# Designing a minibinder against an archaeal peptidase A2 domain

A surface that mixes acidic, basic and hydrophobic side chains is a demanding one to bind, because a partner must cover the greasy patches without stranding charges away from water. This was the problem posed by the strands and loops of an archaeal peptidase A2 domain-containing protein. All structures and binding effects here were computed, not measured, and may be mistaken.

Target sequence: MILIDVNLWNEVKKEYELFEALVDTGSSYCVIEKSIADALGLDANGILHLWQMGEPLNVPLTGLRCRYRKKEYAVDGLIVEIRGSYKRPMLSEEECTRPESPHPLTNRVIIGKTFLDKLSKEEYTKLFER

Starting binder, a helical protein of 89 residues: SDKELFRRVKRKYIYALSKADDDDLKDVLKKLLKFARKLEKLKSFFSKKDRKLIKNAVKILEKNINNPKKLNKIVDDYLYPVQDAIRAQ

This is the structural model for those sequences.
Amino acid sequence: MILIDVNLWNEVKKEYELFEALVDTGSSYCVIEKSIADALGLDANGILHLWQMGEPLNVPLTGLRCRYRKKEYAVDGLIVEIRGSYKRPMLSEEECTRPESPHPLTNRVIIGKTFLDKLSKEEYTKLFER
Amino acid sequence: SDKELFRRVKRKYIYALSKADDDDLKDVLKKLLKFARKLEKLKSFFSKKDRKLIKNAVKILEKNINNPKKLNKIVDDYLYPVQDAIRAQ
């Protein structure tokens, strides 16, 4: 399991906020949980029409402004609802001093191919060197 | 516990490094030096290779903290690799 730290632009606050994100090479899109998208002030700018488990599924698309290791990226992401998840979406300096939950993983921000394909070969390879 | 200390230092290091382009780079790097020194003391969490990496990062920061021409290269060559080592734990 590969976790990276990315800054996402918050349109409400007009600042970047740090998120722990799961890298998923099997996902064509980045994915962001609905409550996080709302907190960042993200609006849907399209719809992805999927067919899943024998049912149509229409998933809002949004643009994410990401910053990763001094570079900025504009990537497409899916806004999804994830029920039952209460993990915090952001890291702040104050939160860095708090005791962690025994379940620190968050699948509320997923980094998929819309971001990964923008990395150089060297940058991409470094994600998996460990 | 050492495990809790490691998690806190890890988060502080990652957060501070994420601000390298937003704030005065020297001030950010002073924070990172403080945290890297703490990581250096937490030897049990790191391989021999990663301990050397952390030790080298501390040395290069100490030597160059007042040399603004070298600070961006230090971030690229030493501090992001230390972050990778922290994340691997």

Each round mutated the best binder so far, called the parent, and was judged against it.

## 1. p.Tyr15Lys/p.Arg87Trp

With p.Tyr15Lys/p.Arg87Trp, the design ranked far worse and could not be placed reliably on the target. Tyr15 in helix 1 had rested against target Leu18, Leu91, Ser92 and Glu93, while Arg87 in helix 4 had formed salt bridges with target Asp5 and Glu20. Losing either the aromatic packing or the charge pairing could have been responsible.

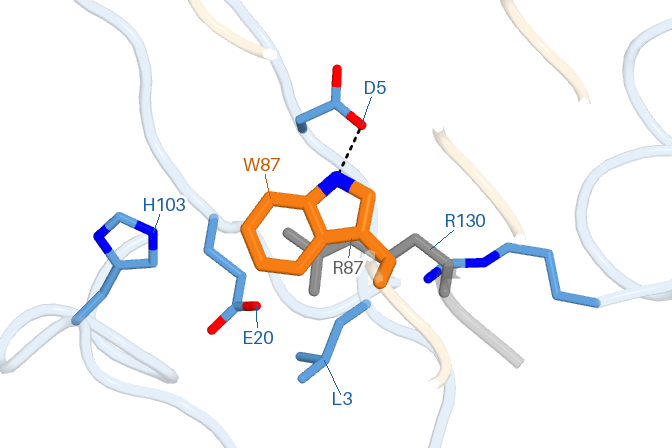
The p.Arg87Trp site with target Leu3, Asp5, Glu20, His103 and Arg130, showing the old side chain in gray, the new in orange and target residues in blue. Only one of the repeated predictions is pictured each time, with dashes for its possible hydrogen bonds; the description keeps to bonds found in a majority of the models.

## 2. p.Ala85Asp

The mutation p.Ala85Asp was predicted to impair binding severely, leaving no dependable arrangement of the complex. Ala85 in helix 4 had only grazed target Arg130. Although an acid might seem to suit that neighbour, aspartate is bulkier than alanine and less favorable in helices, either of which may have mattered.

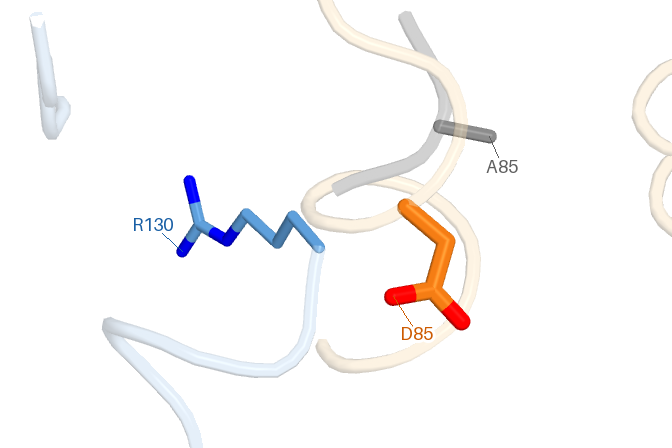
The p.Ala85Asp site with target Arg130.

## 3. p.Leu29Gly

The modelled interface improved with p.Leu29Gly, which became the parent. Neither residue at this helix 2 position kept contact with the target. Elsewhere, binder Asn72 gained a backbone hydrogen bond with target Lys70, and binder Gln83 a hydrogen bond to target Asp5, perhaps because the helices settled differently.

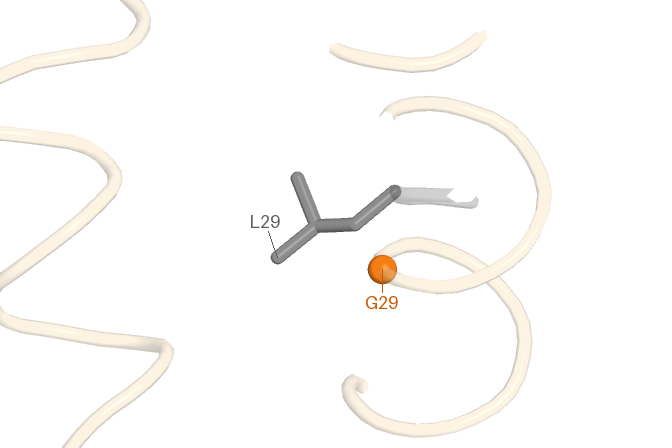
The p.Leu29Gly site, with no target residue near enough to draw.

## 4. p.Asp21Ser

The ranking was essentially unchanged by p.Asp21Ser, so the parent stayed. Asp21, in the loop after helix 1, had leaned on target Arg67. Serine made no lasting contact, suggesting that this touch contributed little.

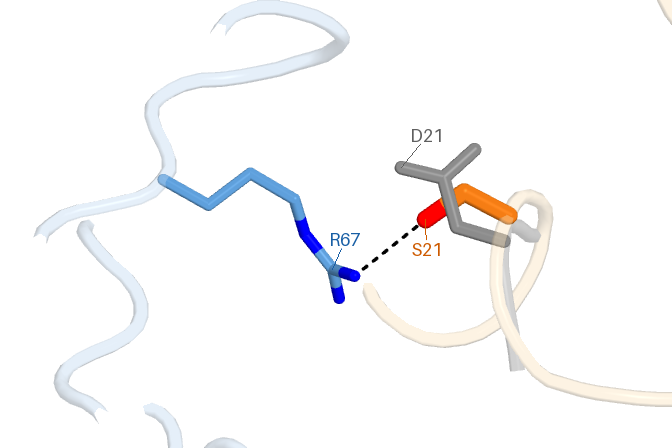
The p.Asp21Ser site with target Arg67, the old binder laid onto the new pose.

## 5. p.Asp84Tyr

After p.Asp84Tyr, the modelled interaction got far weaker and the binder's position became uncertain. Asp84 in helix 4 had formed a salt bridge with target Arg69. A large neutral ring could not replace that pairing and may also have crowded the site.

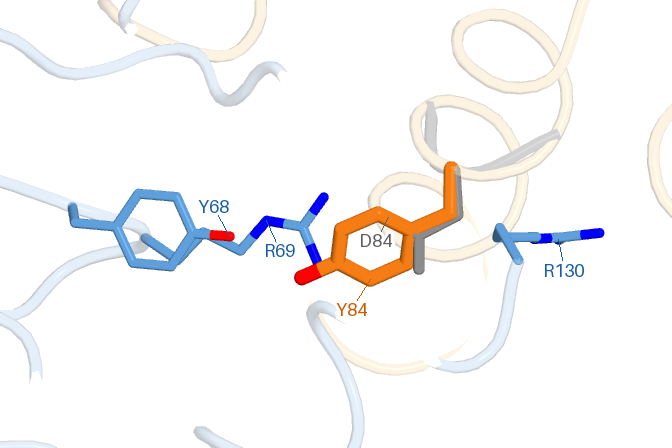
The p.Asp84Tyr site with target Tyr68, Arg69 and Arg130, the variant laid onto the earlier design's pose.

## 6. p.Glu4Asn/p.Tyr80Trp

The pair p.Glu4Asn/p.Tyr80Trp ranked far worse, yielding no trustworthy complex. Glu4 in helix 1 had made no regular target contact, whereas Tyr80 in helix 4 had lain against target Arg69 and Lys70. A poor fit of the larger ring was plausible, but neither mutation was tested alone.

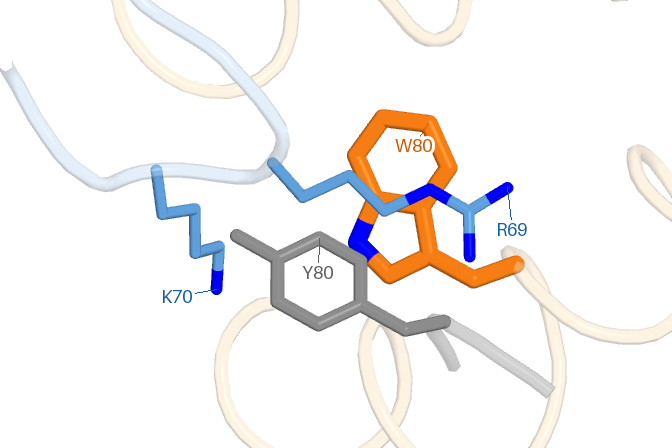
The p.Tyr80Trp site with target Arg69 and Lys70.

## 7. p.Asp21Leu

Predicted binding held level with p.Asp21Leu, which was not kept. The loop residue exchanged contact with target Arg67 for packing against target Lys70, and binder Ser18 gained a backbone hydrogen bond with Arg67. Like serine, leucine suggested that the acid was dispensable in this parent.

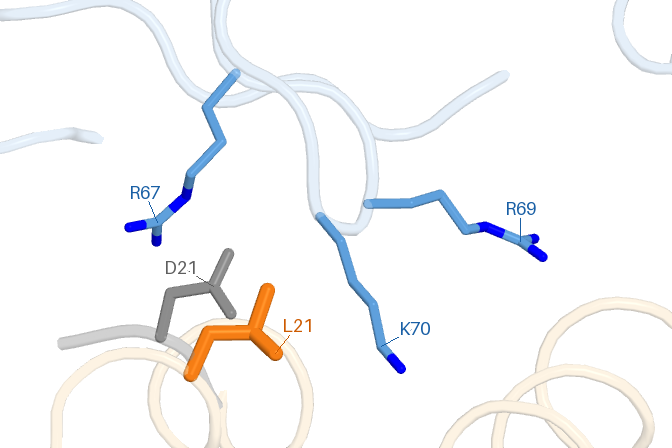
The p.Asp21Leu site with target Arg67, Arg69 and Lys70.

## 8. p.Asp21Lys

The modelled interface deteriorated with p.Asp21Lys. Unlike aspartate, lysine found no stable target contact. Binder Ser18 again bonded to target Arg67, but binder Asp22 lost its salt bridge to that arginine, and binder Gln83 its bond to target Asp5. Since neutral replacements had been tolerated, the likely problem was positive charge near target Arg67 and Lys70.

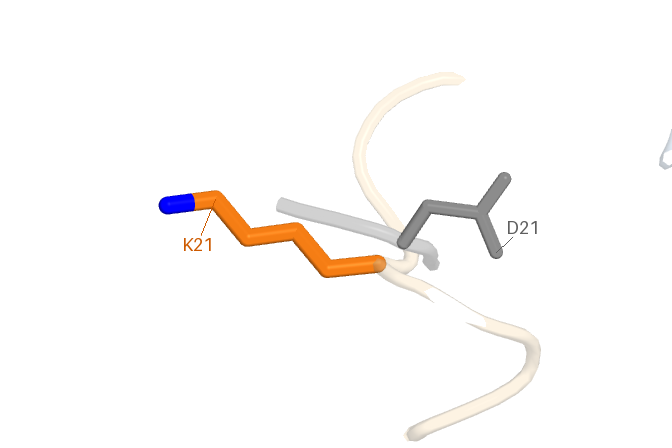
The p.Asp21Lys site, the old binder laid onto the new pose, with no target residue near enough to draw.

## 9. p.Asp22Met

The modelled interaction got stronger with p.Asp22Met, and the mutation was carried forward. This loop position gave up its salt bridge with target Arg67 and settled against target Tyr16, while binder Gln83 gained a hydrogen bond to target Arg69. Covering an aromatic ring with a flexible nonpolar chain may have been worth more than the ion pair.

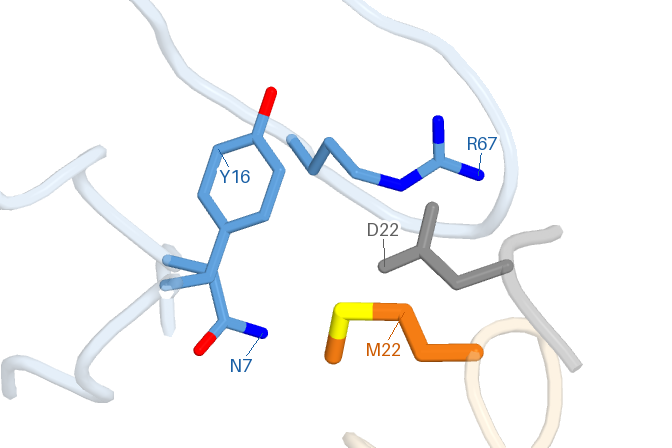
The p.Asp22Met site with target Asn7, Tyr16 and Arg67.

## 10. p.Ile14Trp

Introducing p.Ile14Trp made the design rank worse. Ile14 in helix 1 had touched target Asp5, and tryptophan reached target Leu3 and Ile4 as well. However, binder Asp76 lost its packing against target Lys70, and binder Arg87, though gaining a hydrogen bond to target Tyr68, came near the like-charged target Arg69. The extra bulk apparently disturbed helix 4's fit.

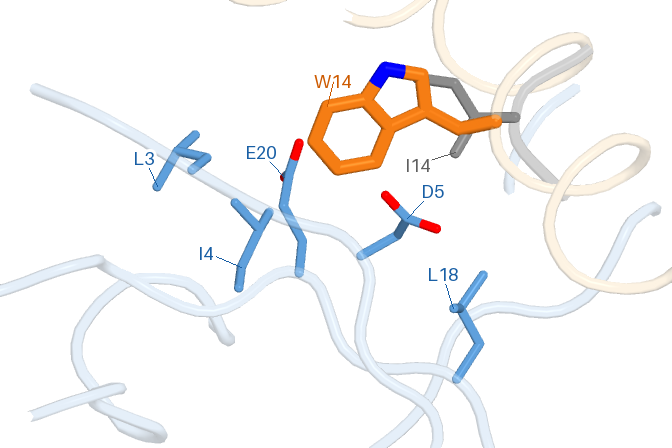
The p.Ile14Trp site with target Leu3, Ile4, Asp5, Leu18 and Glu20.

## 11. p.Ala16Val/p.Asn72Asp

Together, p.Ala16Val/p.Asn72Asp were predicted to improve binding, giving a new parent. Position 16 in helix 1 had no consistent target contact before or after. In helix 4, Asp72 kept the backbone hydrogen bond with target Lys70 and turned asparagine's other hydrogen bond into a salt bridge. Binder Ser18 and Lys19 gained hydrogen bonds with target Asn7, while binder Gln83 lost its bond to target Arg69. Better charge pairing was a plausible cause, though valine's share remained unknown.

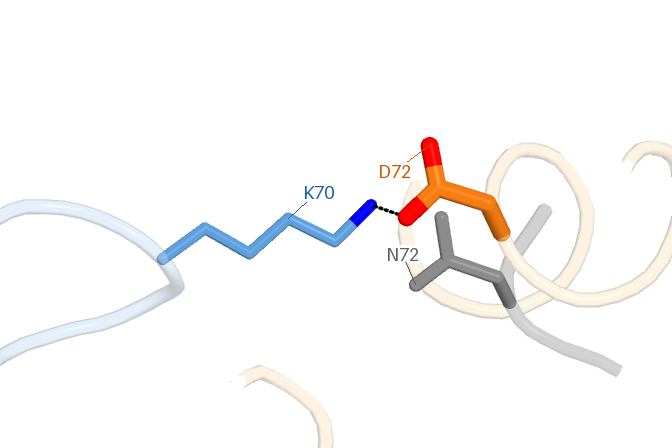
The p.Asn72Asp site with target Lys70.

## 12. p.Arg11Ala

With p.Arg11Ala, the modelled interaction got weaker. Arg11 in helix 1 had lain against target Leu105. Alanine no longer held that contact and the binder shifted, suggesting that arginine's long chain had helped seat the helix.

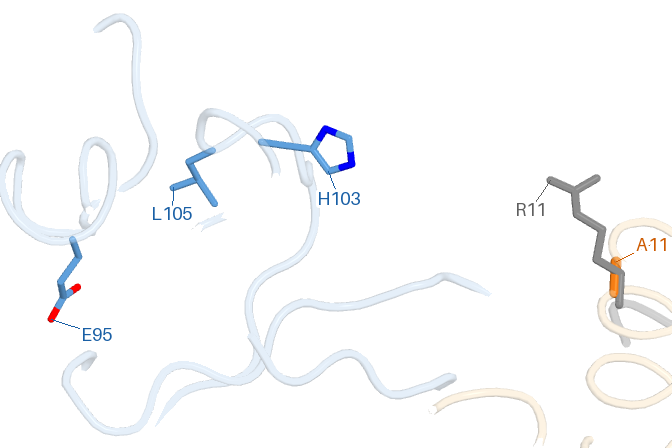
The p.Arg11Ala site with target Glu95, His103 and Leu105.

## 13. p.Tyr80Gln

The modelled interface deteriorated sharply under p.Tyr80Gln, and no clear binding position remained. Glutamine lacked the flat ring that Tyr80 had offered target Arg69 and Lys70. Taken with the less conclusive tryptophan variant, this suggested that both aromatic character and size mattered.

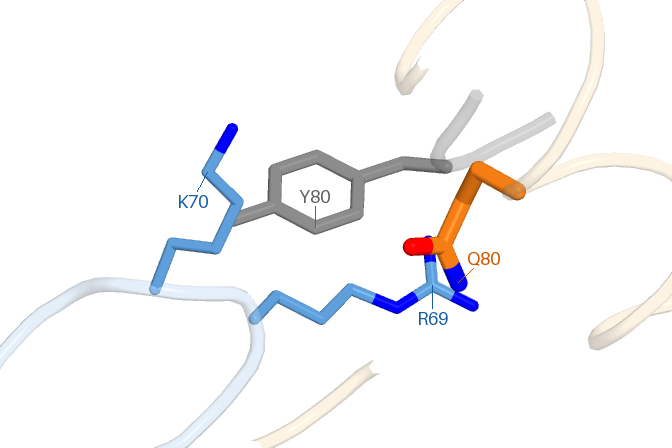
The p.Tyr80Gln site with target Arg69 and Lys70.

## 14. p.Ser18Tyr

The p.Ser18Tyr variant ranked far worse and could not be docked with confidence. Ser18 in helix 1 had hydrogen-bonded with target Asn7 and nestled against target Leu18. Tyrosine was probably too large for so close an approach.

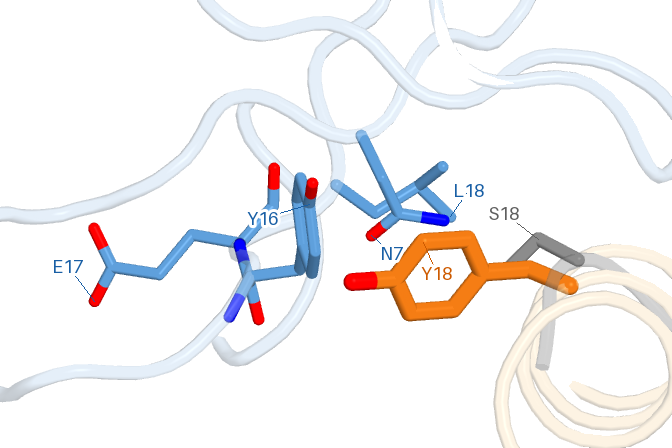
The p.Ser18Tyr site with target Asn7, Tyr16, Glu17 and Leu18, the variant laid onto the earlier design's pose.

## 15. p.Val75Gln

Binding was predicted to be impaired by p.Val75Gln. This helix 4 position still touched target Lys70, but the binder moved. Its Arg7, Arg11 and Tyr15 gained contacts with target Arg98, Cys96 and Ser92, respectively, while its Ser18 lost the bonds to target Asn7 and its Asp21 a salt bridge to target Arg67. Compact, nonpolar valine may have better suited the lysine's hydrocarbon stem.

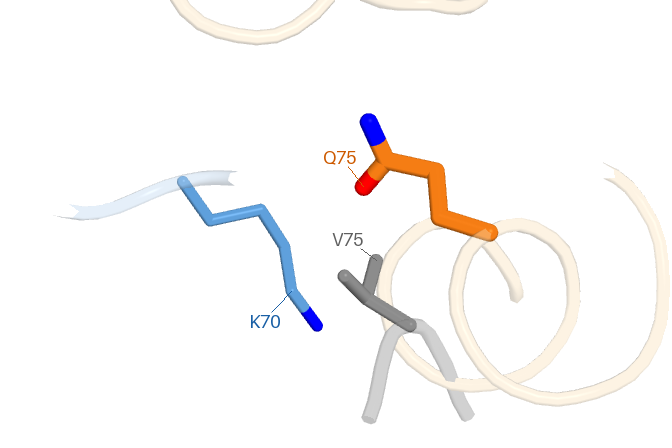
The p.Val75Gln site with target Lys70.

## 16. p.Arg7Tyr

The design ranked about the same with p.Arg7Tyr, and the parent was retained. Arg7 in helix 1 had made no persistent target contact in that parent. Tyrosine reached target Glu100 and the binder shifted, without a net predicted benefit.

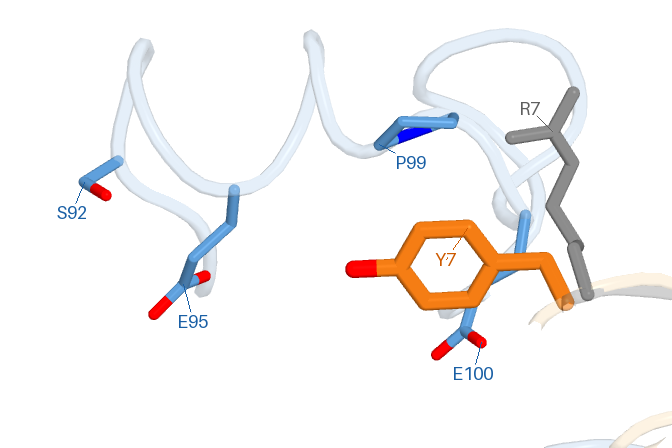
The p.Arg7Tyr site with target Ser92, Glu95, Pro99 and Glu100.

## What the predictions favored

The best design came from round 11 and carried p.Ala16Val/p.Asp22Met/p.Leu29Gly/p.Asn72Asp. It ranked far better than the start, with a confidently modelled interface.

Final binder: SDKELFRRVKRKYIYVLSKADMDDLKDVGKKLLKFARKLEKLKSFFSKKDRKLIKNAVKILEKNINNPKKLDKIVDDYLYPVQDAIRAQ

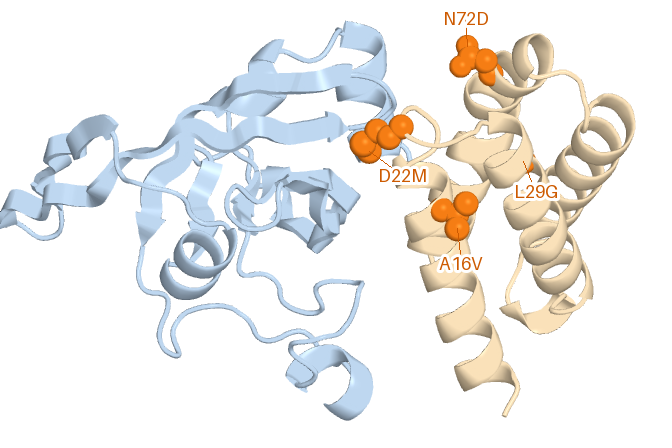
The whole final complex, target pale blue and binder pale orange, with side chains that differ from the start as orange spheres.

The predictions favored acids facing the target's basic loop: binder Asp84 against Arg69, and binder Asp72 and Asp76 against Lys70, with the binder's aromatic Tyr80 and compact Val75 packed alongside. Binder Arg87 paired with target Asp5 and Glu20, and binder Asp50 with target Arg130, although these pairs were never tested alone.

Along helix 1 and the following loop, the preferred binder had a long chain at 11 against target Leu105, a moderately sized one at 14, and tyrosine at 15 against target Leu18 and His103. A small polar residue at 18 and lysine at 19 bonded with target Asn7, while nonpolar methionine at 22 covered target Tyr16.

The changes to avoid in the binder, by these predictions, were bulky rings at 14, 18 or 84, positive charge at 21, aspartate at 85, truncation at 11, and glutamine in place of the packing residues at 75 or 80.